Side-chain substitutions in a minibinder against a Burkholderiaceae putative transcriptional regulator

The site on this target, a putative transcriptional regulator from Burkholderiaceae, is a helical surface where aliphatic side chains, a cysteine and a tryptophan lie among acidic and basic residues. A binder must cover the nonpolar groups while leaving the neighbouring charges either hydrated or paired.

Target sequence: METIYDDALCADDNAQKKTDDLARDIIEQIADRWSILVIDALGTRGEMRFSRLREQIGGVSQKMLTKTLRQLERDGLVSRHVHPVIPPRVDYRLTPLGKSLLEKICGIWEWAETHMTEMEAARLQFDRKESGPIQQGHAMRQPVGRFG

Starting binder, 66 residues: SEEEKRRVLRRGRYRARFIARLLGADPELIREVDREYDFLERNISQYSVEELREEAREIVELLYAQ

All structures and binding changes described here are predictions of a computational model, not experimental observations. The binder meets the target through its helices 1 and 3. Every substitution is in the binder, and each mutant is made from and compared with the baseline, the best design up to that point.

Mutant 1. Y14A removes a helix 1 ring that lies against target E110 and E113. In the model this seems to help binding greatly, and the mutant becomes the baseline. A14 still touches both glutamates and also reaches target W109. Binder F18 shifts from target I36 to A112 and E113, while binder R11 loses a hydrogen bond to the target E103 backbone. The small methyl group probably lets helix 1 settle closer to the tryptophan.

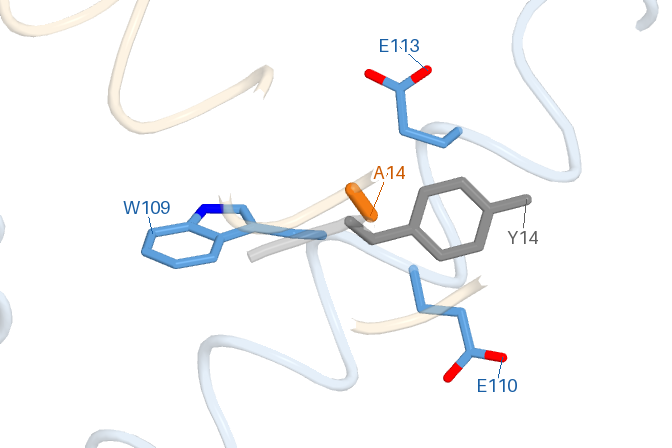
Y14A beside target W109, E110 and E113, with the old side chain gray, the new one orange and target residues blue. The close-ups each come from a single predicted structure, whose polar contacts are dashed; some don't hold up in repeat predictions, and the text doesn't count them.

Mutant 2. L23E/R35S replaces a helix 1 leucine that contacts target L37 and I57, and a helix 2 arginine with no persistent target contact. The mutant is predicted to underperform the baseline by a wide margin and is dropped. E23 keeps target L37 and hydrogen-bonds to the G58 backbone, but loses I57. The salt bridge from binder E61 to target R45 also disappears. Placing a carboxylate against aliphatic residues is the likely cost, although R35S may contribute.

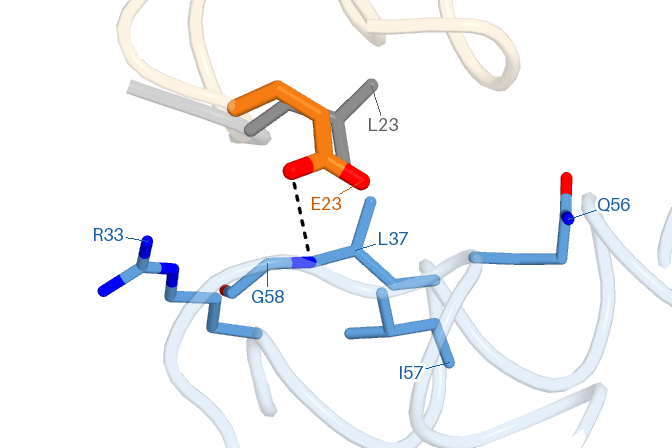
L23E with target L37, I57 and G58.

Mutant 3. R42V/Y64N changes a helix 2 arginine outside the interface and a helix 3 tyrosine that hydrogen-bonds to target D40 and rests on D40, A41 and Q56. The computed result is far worse, so the baseline stands. No reliable bound arrangement emerges. Asparagine is plausibly too short to replace the tyrosine, and valine, a poor helix former, may also weaken helix 2.

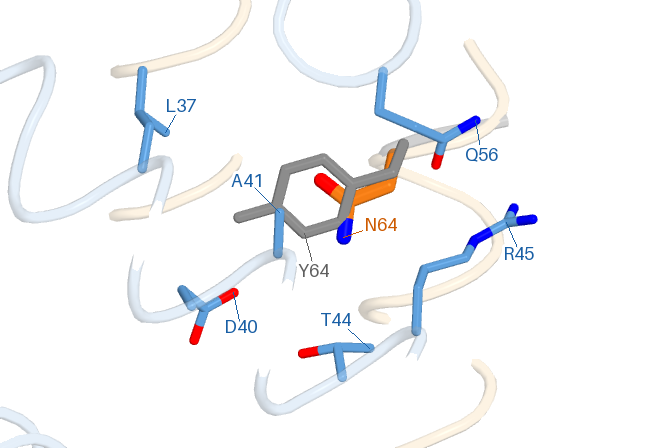
Y64N laid onto the earlier design's pose, near target D40, A41 and Q56.

Mutant 4. A14F/Y64F puts a ring where alanine touches target W109, E110 and E113, and removes the tyrosine hydroxyl that bonds to target D40. The binder is expected to show a large loss in affinity relative to the baseline, which is retained. The model cannot place this mutant with confidence. Renewed crowding at position 14 would agree with mutant 1, but its effect cannot be separated from that of the missing hydroxyl.

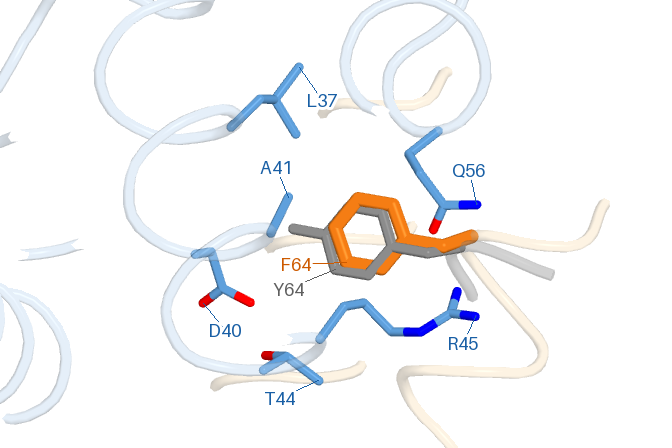
Y64F with target D40, A41 and Q56.

Mutant 5. R15M/F39A replaces a helix 1 arginine that forms a salt bridge with target D40, hydrogen-bonds to T44 and lies along C106 and W109. Binder F39, in helix 2, has no lasting target contact. The mutant is predicted to engage the target much less tightly than the baseline does and is set aside. M15 touches target I105 and C106 but makes neither polar interaction. That loss probably matters, and removing the F39 ring may also disturb the binder's fold.

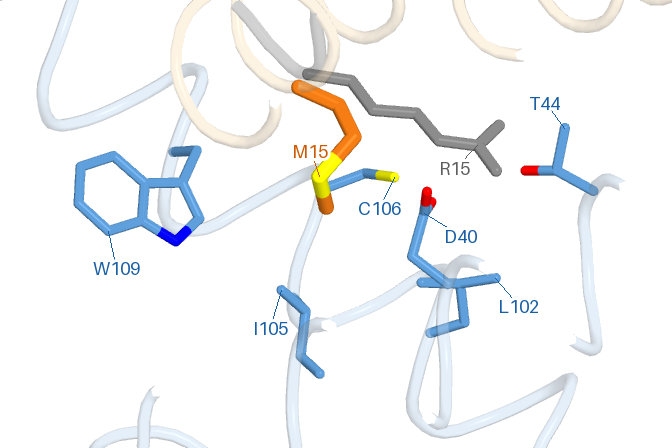
R15M with target D40, T44, I105 and C106.

Mutant 6. V60S exchanges a helix 3 valine resting on target T44 for a small polar residue. With it in place, predicted binding rises, and the mutant becomes the baseline. S60 only grazes the threonine, which gains a contact with binder Y64 and loses one with binder E61. Binder F18 draws away from target A112 and E113. These shifts do not clearly explain the improvement.

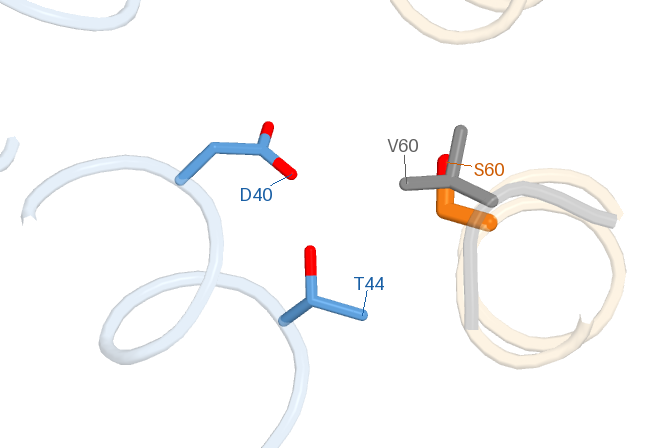
V60S with target D40 and T44.

Mutant 7. E54R/R57H alters helix 3, where E54 has no stable target contact and R57 only brushes target T44. The pair seems to help modelled binding, and both substitutions are carried forward. H57 sits against target T44 and hydrogen-bonds to its backbone, while R54 stays off the interface. The compact imidazole may suit this spot better than a long, flexible arginine, but neither substitution is tested alone.

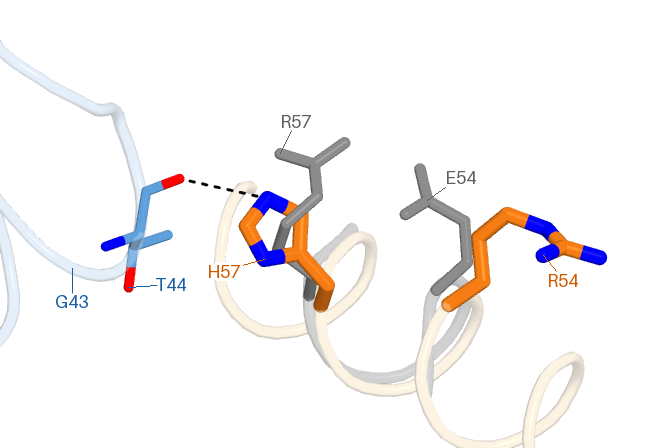
R57H and E54R, shown with target G43 and T44.

Mutant 8. F18Y/Y64W enlarges two aromatic residues. In this baseline F18 touches target W109, A112 and E113. Y64 hydrogen-bonds to target D40 and the A41 backbone, and also contacts T44, R45 and Q56. The mutant is computed to underperform the baseline and is not kept. W64 retains a bond to target D40 and reaches L37 and I57, but loses the A41 bond, and Y18 touches only target W109. Binder A65 loses its backbone bonds to the target. The indole may fit less well despite its wider reach, or Y18 may be responsible.

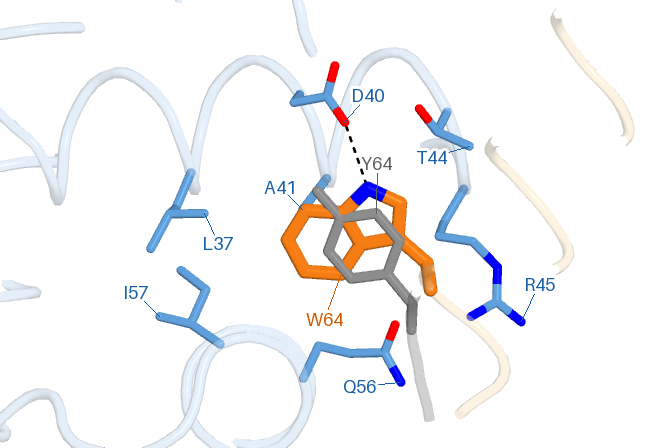
Y64W with target L37, D40, A41, R45 and I57.

Mutant 9. R11M replaces a helix 1 arginine that lies against target E110 and forms a salt bridge with it. The prediction is roughly equivalent to that for the baseline, which stays unchanged. M11 contacts target C106, G107 and E110. The added packing may offset the lost ion pair, which would be worth little if it is largely exposed to water.

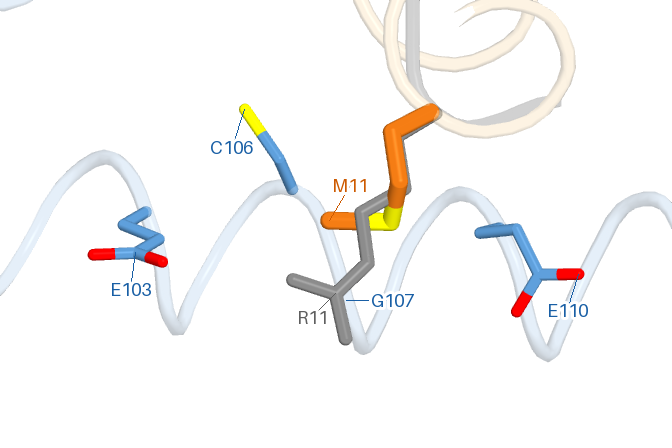
R11M with target C106, G107 and E110.

Mutant 10. R15D/L22H reverses the charge of the residue paired with target D40. It also replaces a helix 1 leucine that covers target I36 and L37 and bonds through its backbone to R33. A large loss in affinity is predicted, and the baseline is retained. No dependable complex is obtained. Repulsion between the aspartates and a polar ring on an aliphatic patch are both plausible causes.

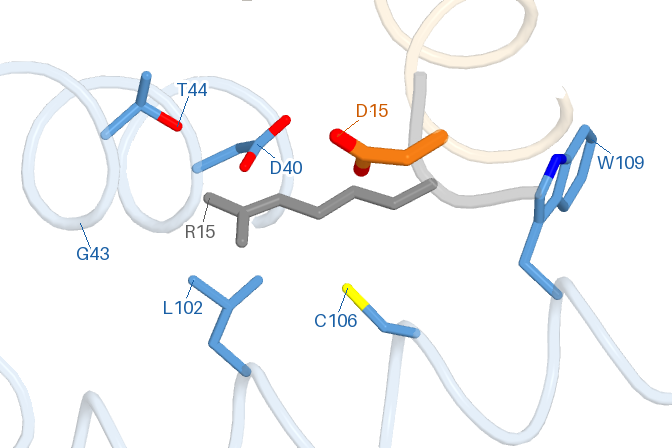
R15D with target D40, T44, C106 and W109.

Mutant 11. R15L/I19F removes the arginine that bonds to target D40 and T44, and enlarges the isoleucine one turn along, which touches target L37, D40 and W109. The modelled binder engages the target far less tightly than the baseline does and is discarded. L15 contacts target C106, W109 and E110 without polar bonds, and F19 trades target L37 for I36. Covering D40 with a ring while removing its counter-charge is probably unfavorable.

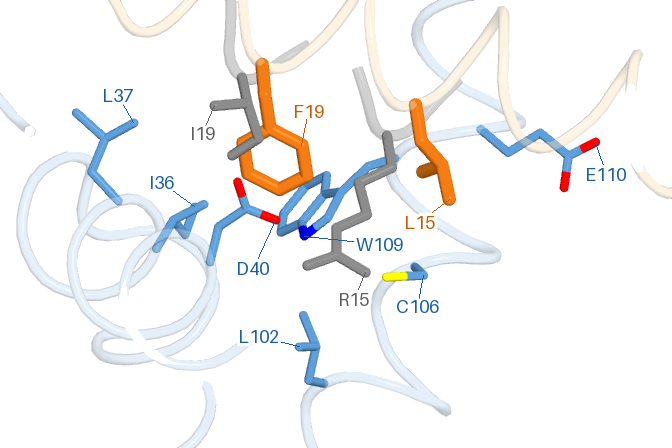
R15L and I19F with target I36, L37, D40, C106 and W109.

Mutant 12. R15E/H57F changes the arginine that bonds to target D40 and T44, and the histidine that bonds to the T44 backbone. With both substitutions in place, computed binding falls sharply, and neither is kept. E15 still lies along target C106 and W109 but brings a negative charge close to D40. F57 merely skims target G43 and T44. Charge repulsion and lost hydrogen bonds likely act together.

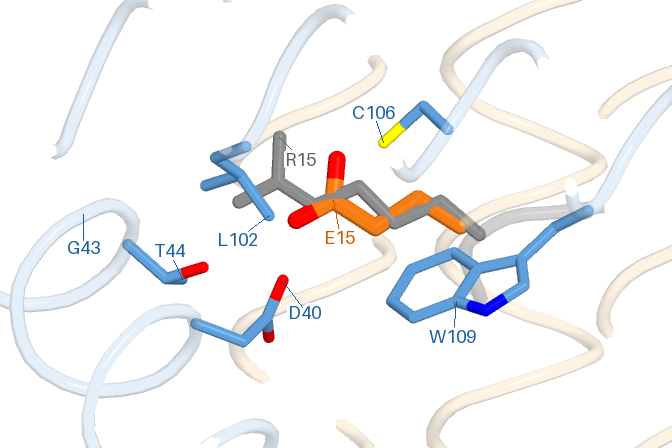
R15E with target D40, T44, C106 and W109.

Mutant 13. A65S adds a hydroxyl to a loop residue near the C-terminus whose backbone hydrogen-bonds to target R45 and Q56. It seems not to matter for predicted binding, and the baseline keeps alanine. S65 makes only glancing contact with target R45. The backbone bonds thus appear to contribute little, as is common near a mobile chain end.

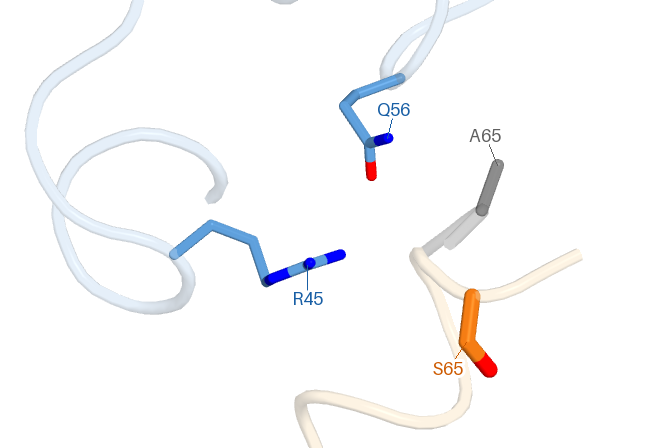
A65S with target R45 and Q56.

Mutant 14. R15V alone replaces the arginine that bonds to target D40 and T44 and rests on C106 and W109. In the model it underperforms the baseline, so arginine stays. V15 preserves the contacts with target C106 and W109 but loses the salt bridge and hydrogen bond. This isolates the position and suggests that nonpolar contact cannot replace the guanidinium group, consistent with the mutants carrying methionine, leucine or an acid here.

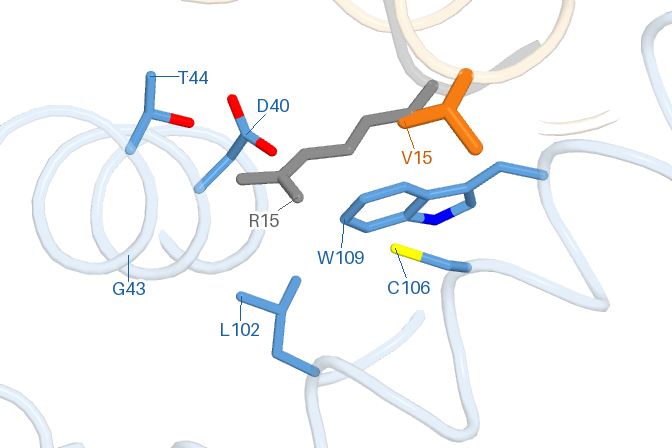
R15V with target D40, T44, C106 and W109.

Mutant 15. R11L/F18K replaces the helix 1 arginine paired with target E110 and the phenylalanine lying on target W109, A112 and E113. The predicted result is better, and the mutant becomes the baseline. L11 contacts target C106 and E110, while K18 touches only W109. Leucine may cover the cysteine well, and lysine may benefit from the acidic surroundings, although it forms no salt bridge. The similar substitution R11M is about neutral, but that does not establish which change supplies the gain.

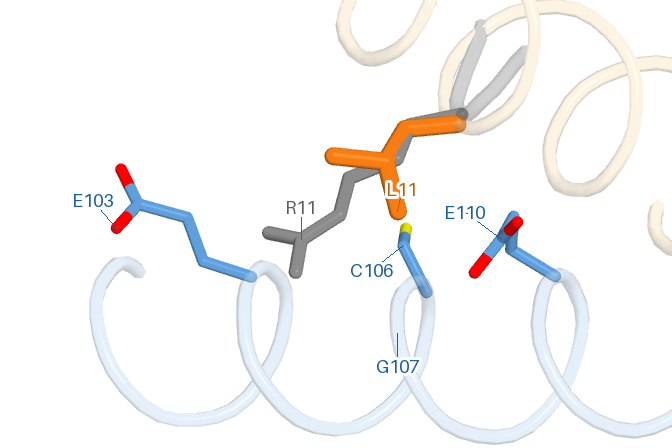
R11L with target C106, G107 and E110.

Mutant 16. A14P/K18F introduces proline where alanine meets target W109 and E110, and restores phenylalanine where lysine meets W109. The binder is expected to lose much affinity relative to the baseline, which stands. P14 keeps the alanine's partners and adds target E113, and F18 touches W109, so the contacts do not explain the loss. Proline lacks the amide hydrogen used in helical bonding and probably strains helix 1, though reverting position 18 may add to the cost.

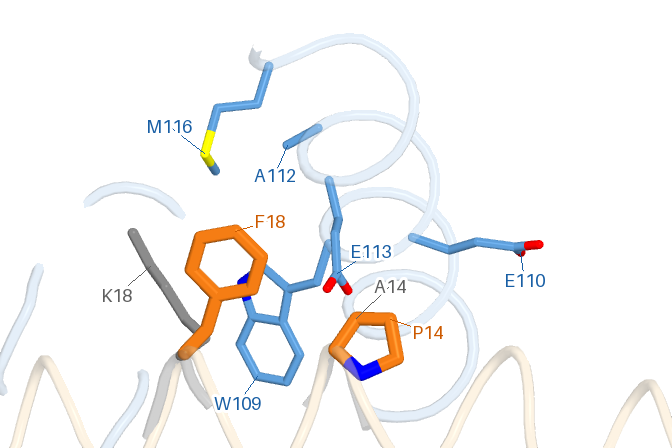
A14P and K18F with target W109, E110 and E113.

Mutant 17. R7K/L11I makes conservative changes in helix 1, where R7 has no sustained target contact and L11 touches target C106 and E110. The mutant is predicted to engage the target about as tightly as the baseline does and is not adopted. I11 has the same partners as leucine, suggesting that this position tolerates either branching pattern.

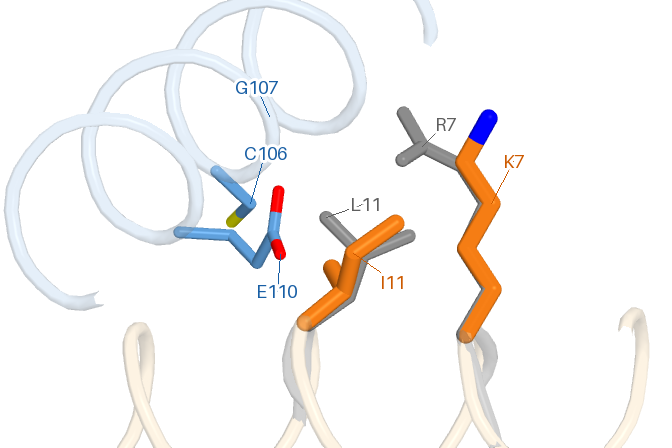
L11I and R7K, shown with target C106, G107 and E110.

The best design overall is mutant 15, which carries R11L/Y14A/F18K/E54R/R57H/V60S relative to the start. It is predicted to bind far better than the starting binder, and its interface is modelled with confidence.

Final sequence: SEEEKRRVLRLGRARARKIARLLGADPELIREVDREYDFLERNISQYSVEELRREAHEISELLYAQ

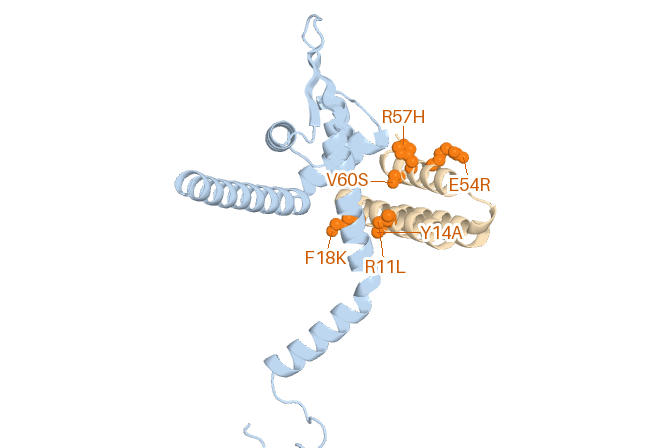
The final complex, with the target pale blue, the binder pale orange and side chains that differ from the start as orange spheres.

The predictions favor a binder that gives target D40 polar partners from both contacting helices. Binder R15 supplies a salt bridge and also bonds to target T44, and every mutant lacking it fares worse. Binder Y64 hydrogen-bonds to target D40 and the A41 backbone. Its replacements also fare worse, though always alongside another substitution. Nearby, aliphatic binder residues I19, L22 and L23 cover the patch formed by target I36, L37 and I57.

Opposite target W109 and E110, the model favors a small, helix-forming residue at binder position 14, where alanine gives the largest predicted gain. Serine is preferred to valine at position 60. Histidine at 57, bonded to the target T44 backbone, is favored together with arginine at 54, as is leucine at 11 together with lysine at 18. Binder R10 and R17 retain salt bridges to target E110 and E113, although their importance is untested, and positions 7, 11 and 65 tolerate modest changes. The predictions argue against nonpolar or acidic residues at 15 and a bulky ring at 14. On the weaker evidence of paired substitutions, they also disfavor proline at 14 and polar or charged side chains at 22 and 23.